User: Here is an 80-residue minibinder and its target, a polymerase beta nucleotidyltransferase domain-containing protein from unclassified Candidatus Micrarchaeota.

Target: MGNVVLPPEIASYLRRFSKNKKITACYLFGSYLKTPKKARDVDVCFITEGMKLGEMAKMAAEFDAPYDVSFMERMNDCAAFNVFRDGKPLFINDGNALARKWREVVGKELKYGGMRKRIFEGVKKWMNSKAPQTG

Starting binder: MDSTEELDERIKQKLVKLLKEELKEADEEEKEIKKSFKKFRKRNGGNSSLLEKGELLIRIAMRVFRASKRQIERLMRKLQ

This is the structural model for those sequences.
Amino acid sequence: MGNVVLPPEIASYLRRFSKNKKITACYLFGSYLKTPKKARDVDVCFITEGMKLGEMAKMAAEFDAPYDVSFMERMNDCAAFNVFRDGKPLFINDGNALARKWREVVGKELKYGGMRKRIFEGVKKWMNSKAPQTG
Amino acid sequence: MDSTEELDERIKQKLVKLLKEELKEADEEEKEIKKSFKKFRKRNGGNSSLLEKGELLIRIAMRVFRASKRQIERLMRKLQ
Repeated sequence: MGNVVLPPEIASYLRRFSKNKKITACYLFGSYLKTPKKARDVDVCFITEGMKLGEMAKMAAEFDAPYDVSFMERMNDCAAFNVFRDGKPLFINDGNALARKWREVVGKELKYGGMRKRIFEGVKKWMNSKAPQTG
Repeated sequence: MDSTEELDERIKQKLVKLLKEELKEADEEEKEIKKSFKKFRKRNGGNSSLLEKGELLIRIAMRVFRASKRQIERLMRKLQ
């Protein structure tokens, strides 16, 4: 968990990008976490707010092999959840923004939550409106 | 655990707590709607058409509640 040894050059990248206010956090994920000796790539995921696709591309281009850079906003929901569940945080610039992002990702996994509440309210309302009236 | 890992863990723990609250809310909603249906059925015993509609709505609601609770439980297991 806290014992993964990272190449020294990633510290320079992390230090520079931790100053970018559009970057909420950075996570290490993928096979390097699980089997570092077998991994061909070091997978990193940036969580951002307000970063345009061109900015993401320029940022990704700054990384040399073996780093494979992903942006959570470009991941499918399952992949994003797996980064949250299994990933190791490398830095967190904004804990409140991060908590909001994880809440959003978890909320997307709760497909039935909104439907449940709408059904609950609607069925109760229907049953109450059909109660017999005296007189 | 370093300060970054501690913050990440606290966020995960807050999310698990929110999921537990959501599950409790789903349980309370299920109990409330079953109780309401029992009263509805008692009040409308002479109206078979209305009771039939109520039975259908309750069946649909219970399926959605069951699916929602299973999904919450699955997410909690994945995060713990």

How does it sit?

Reply: Two binder helices lie along a mostly helical surface. The first runs from the target's strand residues Tyr27 and Pro89, past Trp102 and Arg116, to Met127. The second returns past the target's Trp126, Tyr112 and Phe81. All structures and binding effects here come from computation, not measurement. Each round mutates the template, the best binder so far.

User: True or false: relative to the template, p.Glu29Asp would favor binding.

Reply: False; predicted binding is about the same. The shorter acid in the first helix keeps the salt bridge to target Arg116 and the packing on Phe120, though binder Glu25 loses its bridge to target Lys117. The template stays.

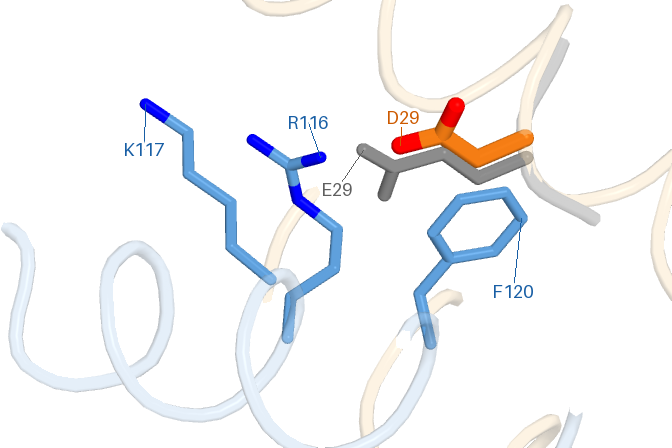
p.Glu29Asp near target Arg116, Lys117 and Phe120, with the old side chain gray, the new orange and target residues blue. Each close-up shows one of several predicted models, with close polar atoms joined by dashes; the text counts only contacts that most of the models share.

User: Is complex formation favored or disfavored by p.Val64Gln?

Reply: Neither, in the model. In the second helix, valine touches target Met115 and Arg116, while glutamine touches Met115 and Ile119. The site seems to tolerate a longer, polar side chain. Valine stays.

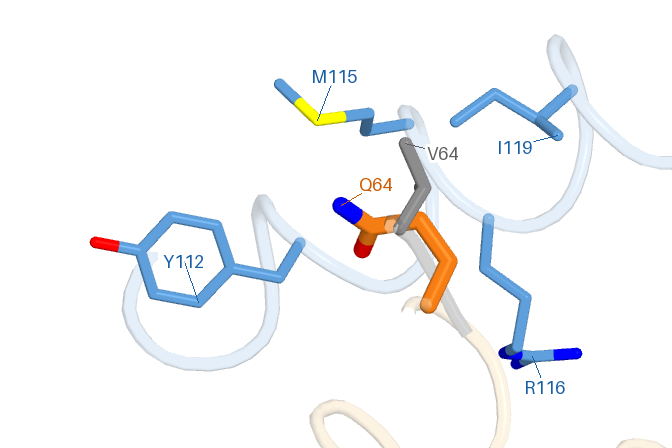
p.Val64Gln beside target Met115, Arg116 and Ile119.

User: Consider p.Ile33Phe. Does it raise, lower or preserve binding?

Reply: It lowers predicted binding, so isoleucine stays. Both side chains rest on target Phe120 and Val123, so the contacts don't explain the drop. The rigid ring may fit this spot less comfortably.

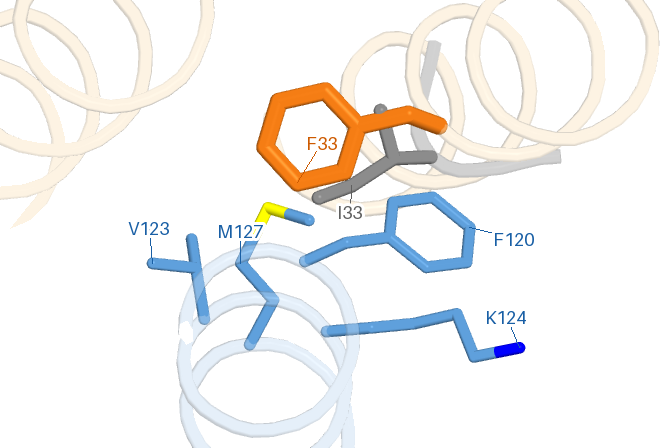
p.Ile33Phe beside target Phe120 and Val123.

User: Rate p.Glu5Asp: helps, hurts or neutral?

Reply: Neutral in the prediction, and not adopted. Near the binder's N-terminus, either acid pairs with target Lys88, whose flexible side chain can presumably accommodate both lengths.

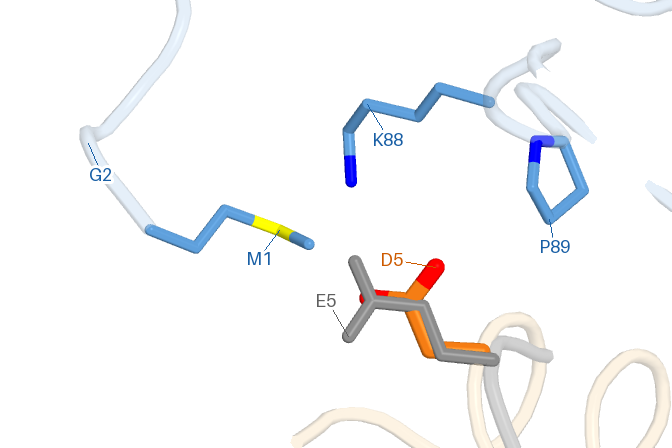
p.Glu5Asp near target Lys88 and Pro89.

User: Is p.Glu29Gln a gain-of-affinity substitution?

Reply: No, computed affinity is essentially unchanged. The salt bridge to target Arg116 becomes a hydrogen bond, and packing on Phe120 persists. Binder Glu25 now pairs with that arginine, perhaps compensating. Glutamate stays.

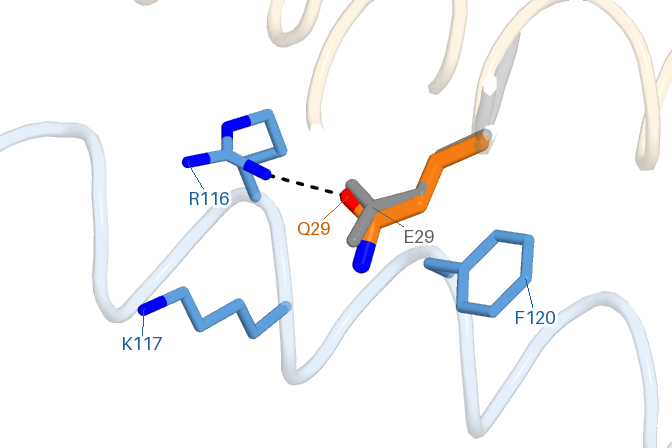
p.Glu29Gln beside target Arg116 and Phe120.

User: True or false: p.Phe40Tyr would favor binding.

Reply: False; the model shows little difference. Late in the first helix, either ring lies against target Trp126 and Met127, and the added hydroxyl finds no hydrogen-bond partner on the target. Phenylalanine stays.

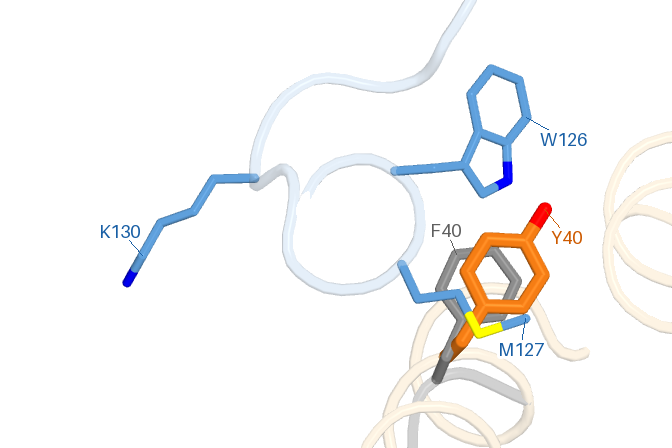
p.Phe40Tyr beside target Trp126 and Met127.

User: Is complex formation favored or disfavored by p.Leu18Trp?

Reply: Favored, according to the prediction. In the first helix, leucine reaches only target Arg103, whereas tryptophan also covers Val106 and Leu110. Its broad ring probably buries more of this nonpolar patch. This variant becomes the template.

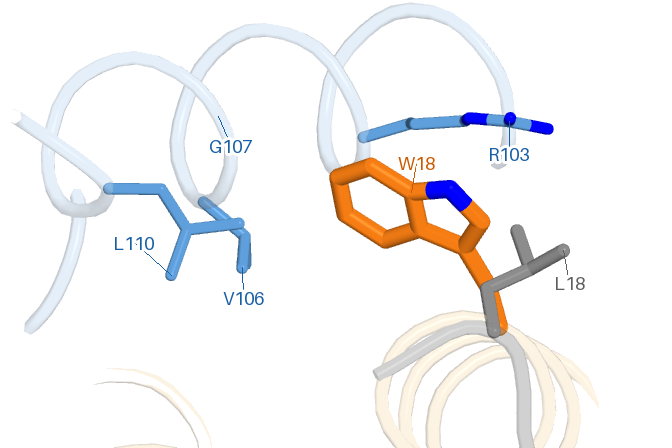
p.Leu18Trp beside target Arg103, Val106 and Leu110.

User: Consider p.Glu25Ser, p.Glu32Gln, p.Gln71Val and p.Ile72Leu together. Do they raise, lower or preserve binding?

Reply: They lower predicted binding sharply and are discarded. Ser25 gives up a salt bridge to target Arg116, and Gln32 keeps target Phe120 but leaves Lys124. Val71 cannot make glutamine's hydrogen bonds to the target backbone at Glu109, Lys111 and Tyr112, while Leu72 settles against target Leu110. The lost polar contacts may add up, but no single cause is isolated.

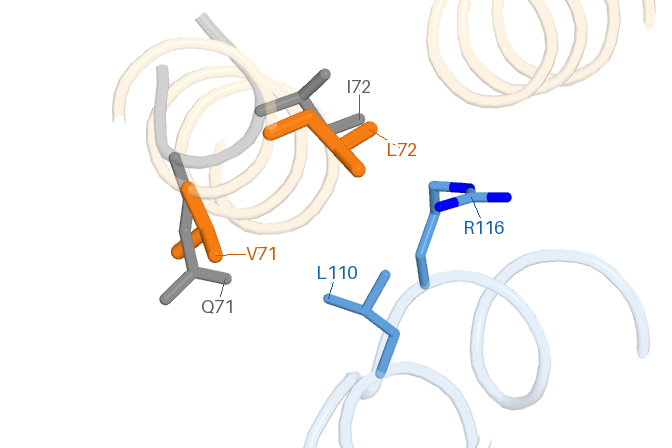
p.Gln71Val and p.Ile72Leu near target Leu110 and Arg116, with the old binder laid onto the new pose.

User: Rate p.Glu32Asp: helps, hurts or neutral?

Reply: Neutral, as modelled. Aspartate keeps the packing on target Phe120 and Lys124 and forms a salt bridge with that lysine. The pairing brings no clear benefit, perhaps because water competes for the charges. Glutamate stays.

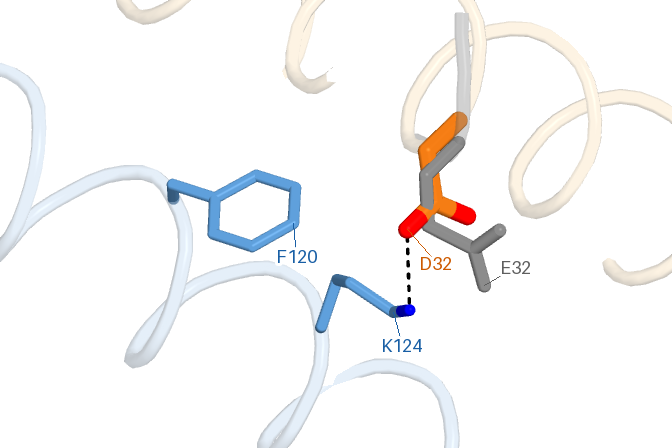
p.Glu32Asp beside target Phe120 and Lys124.

User: Does combining p.Leu7Asn, p.Ile11His, p.Val64Ala and p.Leu79Arg gain affinity?

Reply: No, predicted affinity falls steeply, and the template stays. Asn7 lets go of target Ile92, and His11 trades target Gly95, Leu98 and Ala99 for Trp102. Ala64 only grazes the target, while Arg79 leaves target Phe81 and Phe84 for Asp86. All four give up nonpolar packing, a plausible shared cause.

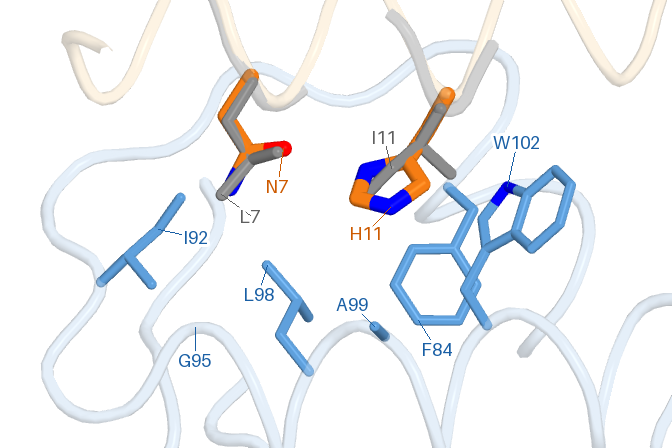
p.Ile11His and p.Leu7Asn near target Ile92, Leu98, Ala99 and Trp102.

User: True or false: p.Gln71Glu would favor binding.

Reply: False; binding is predicted to be roughly unaffected. Glutamate rests on target Tyr112 but loses glutamine's hydrogen bonds to the target backbone and its contact with Leu110. Those bonds therefore look dispensable on their own. Glutamine stays.

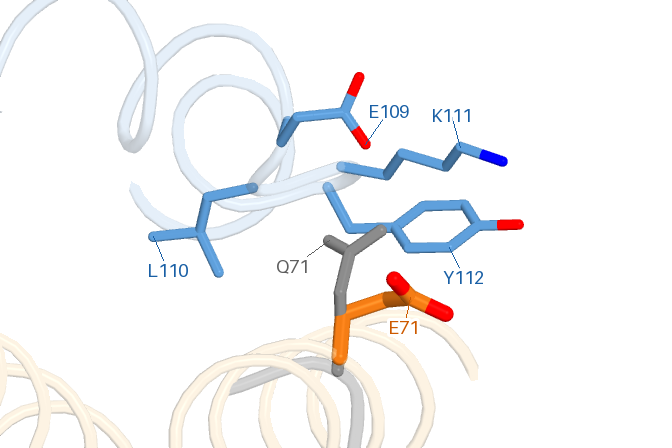
p.Gln71Glu near target Glu109, Leu110, Lys111 and Tyr112.

User: Is complex formation favored or disfavored by p.Glu25Asp, p.Glu29Thr, p.Val64Tyr and p.Leu79Met together?

Reply: Disfavored in the model, so none is kept. Asp25 still pairs with target Arg116, but Thr29 retains only its Phe120 contact. Tyr64 exchanges target Arg116 for Tyr112, and Met79 holds target Phe84 but loses Phe81. Weaker engagement of the arginine may contribute, though the effects cannot be separated.

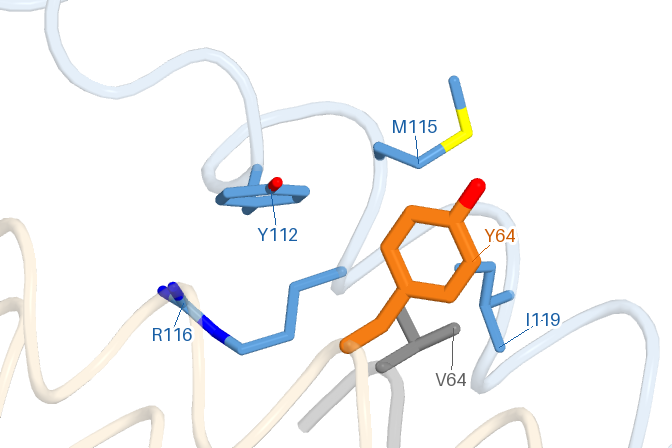
p.Val64Tyr beside target Tyr112, Met115, Arg116 and Ile119.

User: Consider p.Glu29Gln again, now with binder Trp18 present. Does it raise, lower or preserve binding?

Reply: It preserves predicted binding. A hydrogen bond again replaces the salt bridge to target Arg116, with Phe120 packing intact, suggesting that the charge is optional here. The template is unchanged.

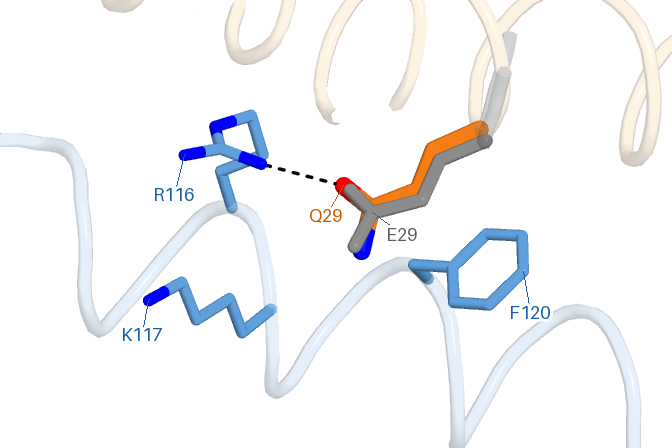
p.Glu29Gln near target Arg116, Lys117 and Phe120.

User: Rate p.Leu15Ile, p.Arg43Met, p.Ala61Trp and p.Ile72Trp as a set: helps, hurts or neutral?

Reply: The set helps predicted binding, and all four enter the template. Ile15 keeps target Trp102 and Arg103 and swaps Phe84 for Val106. Met43 adds target Ala131 to its Pro132 contact. Where Ala61 hardly reached the target, Trp61 lies against Arg116, Ile119 and Phe120 and hydrogen-bonds to the Arg116 backbone. Trp72, like the isoleucine, only brushes target Leu110. Filling space at binder position 61 is an appealing explanation, but no variant tests it alone.

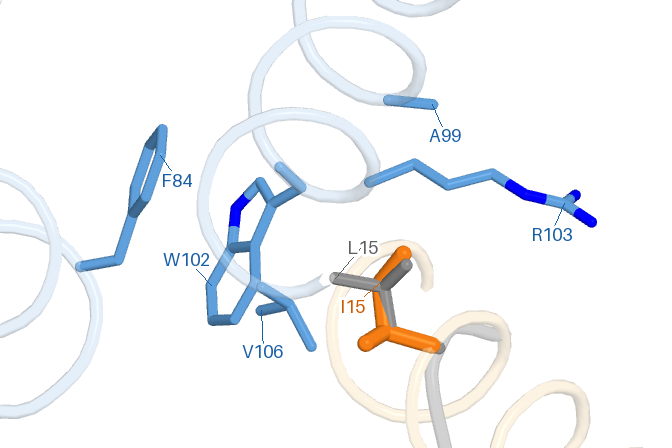
p.Leu15Ile near target Phe84, Trp102, Arg103 and Val106.

User: Does combining p.Ile11Phe, p.Glu25Tyr, p.Glu29Asp and p.Ser68Tyr gain affinity?

Reply: No, computed affinity drops greatly, and the set is rejected. Phe11 keeps most of isoleucine's contacts but loses target Gly95. Tyr25 forfeits a salt bridge to target Lys117, while Asp29 retains its partners. Tyr68 replaces serine's hydrogen bond to target Arg116 with packing on it and Gly113. Crowding by the rings is possible, but unproven.

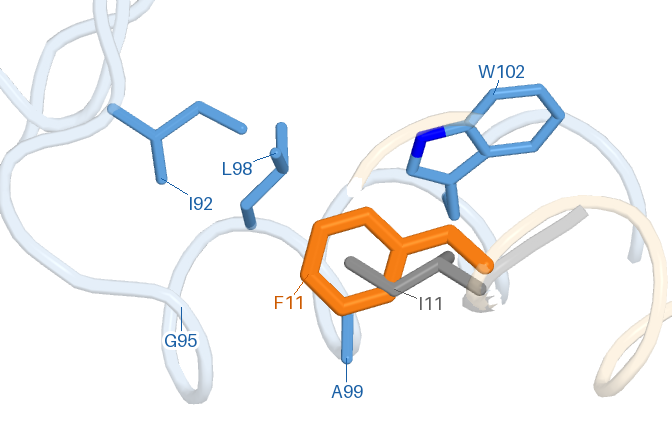
p.Ile11Phe near target Gly95, Leu98, Ala99 and Trp102.

User: True or false: p.Leu19Phe, p.Leu50Tyr, p.Val64Gly and p.Phe65Tyr together would favor binding.

Reply: False; they are predicted to disfavor it strongly, so the template stays. Phe19 keeps target Leu110 but loses Val106. Tyr50 adds packing on target Ala131 and Pro132 and a hydrogen bond to Ser129. Gly64 abandons target Met115 and Arg116, and Tyr65, like the phenylalanine, scarcely meets Arg116. Glycine can also destabilize a helix, so the losses may outweigh the new contacts.

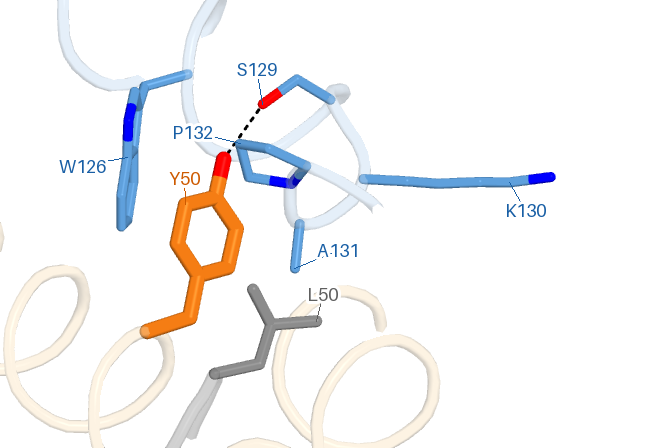
p.Leu50Tyr near target Trp126, Ser129, Lys130 and Pro132.

User: Is complex formation favored or disfavored by p.Asn44His?

Reply: Neither, by the prediction. At the end of the first helix, asparagine only skims target Lys130 and Pro132. Histidine leans on Lys130 and hydrogen-bonds to its backbone, but this peripheral contact seems to add little. Asparagine stays.

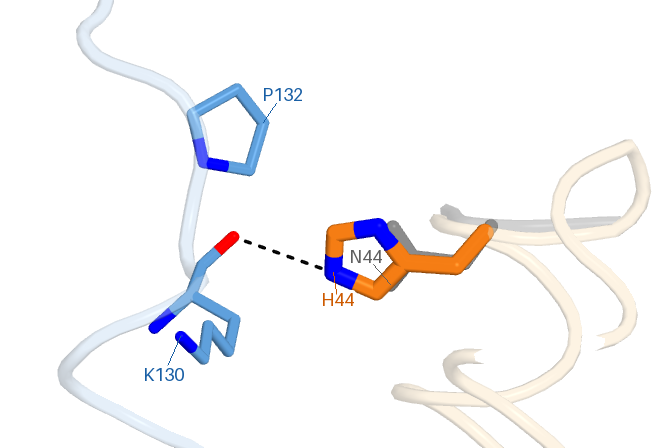
p.Asn44His near target Lys130 and Pro132.

User: Consider p.Ile11Val, p.Ile15Glu, p.Glu29Arg and p.Leu79Asn together. Do they raise, lower or preserve binding?

Reply: They lower predicted binding drastically and are dropped. The model cannot place this binder reliably, so its contacts are unknown. Judging from the template, Val11 shrinks a side chain against target Leu98, and Glu15 puts charge beside target Trp102 and Val106. Arg29 could repel target Arg116, and Asn79 offers a polar group to target Phe81. Any of these might contribute.

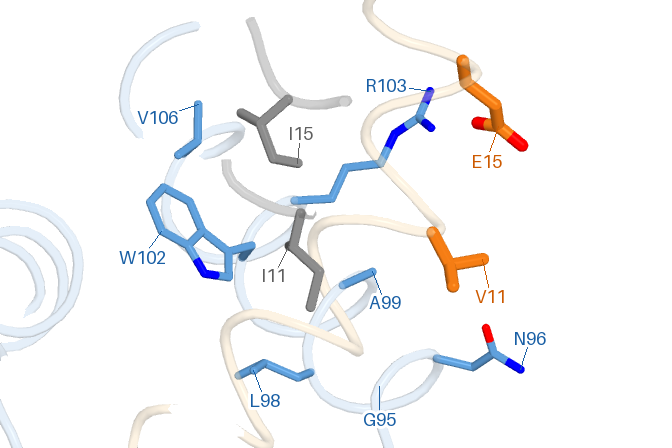
p.Ile15Glu and p.Ile11Val near target Leu98, Trp102 and Val106, with the variant laid onto the template's pose.

User: Rate p.Asp8Asn: helps, hurts or neutral?

Reply: Neutral in the model, so aspartate stays. Early in the first helix, both residues hydrogen-bond to target Tyr27 and pack on it and Pro89. A tyrosine hydroxyl can pair with an acid or an amide, so charge appears unnecessary.

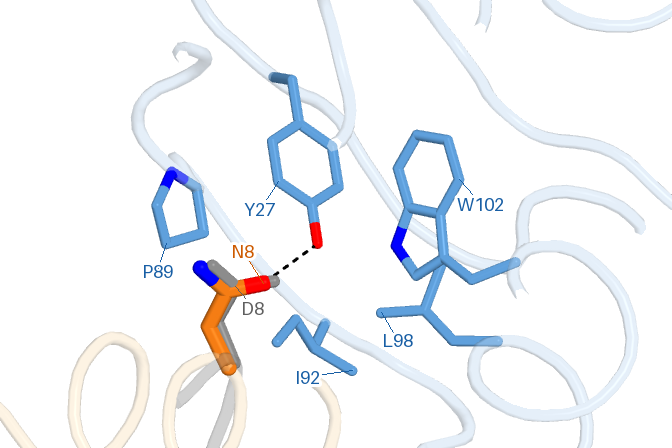
p.Asp8Asn beside target Tyr27 and Pro89.

User: Which design is best overall?

Reply: The template carrying p.Leu15Ile, p.Leu18Trp, p.Arg43Met, p.Ala61Trp and p.Ile72Trp. It is predicted to bind far better than the start, with a confidently modelled interface.

Final binder: MDSTEELDERIKQKIVKWLKEELKEADEEEKEIKKSFKKFRKMNGGNSSLLEKGELLIRIWMRVFRASKRQWERLMRKLQ

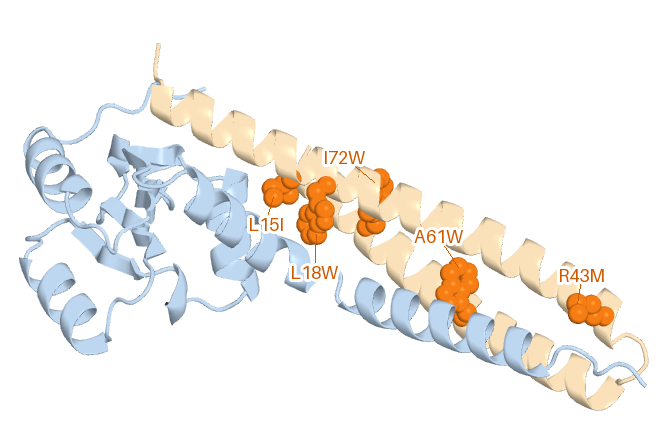
The whole final complex, with the target pale blue, the binder pale orange and side chains that differ from the start as orange spheres.

User: What does this target want from a binder?

Reply: The predictions favor broad nonpolar coverage of its helices. The clearest case is binder Trp18 near target Arg103 and Val106, the only mutation to improve predicted binding by itself. Trp61 against target Ile119 and Phe120 also looks valuable, though its support comes from a combined change.

Aliphatic binder residues at 7, 11, 15 and 19 cover the stretch from target Ile92 to Leu110. Binder Ile33, Leu57 and an aromatic ring at 40 meet the patch from target Phe120 to Met127, while Leu75 and Leu79 cover target Phe81.

Polar positions are more forgiving one at a time. The predictions accept either acid at binder positions 5 and 32, an acid or amide at 8, 29 and 71, and glutamine at 64. Added polar contacts at 32 and 44 bring no clear gain.

The predictions argue against phenylalanine at binder position 33. They also disfavor combinations that make the nonpolar positions polar, cut position 64 down to alanine or glycine, or remove several polar contacts at once, although individual blame within those sets remains uncertain.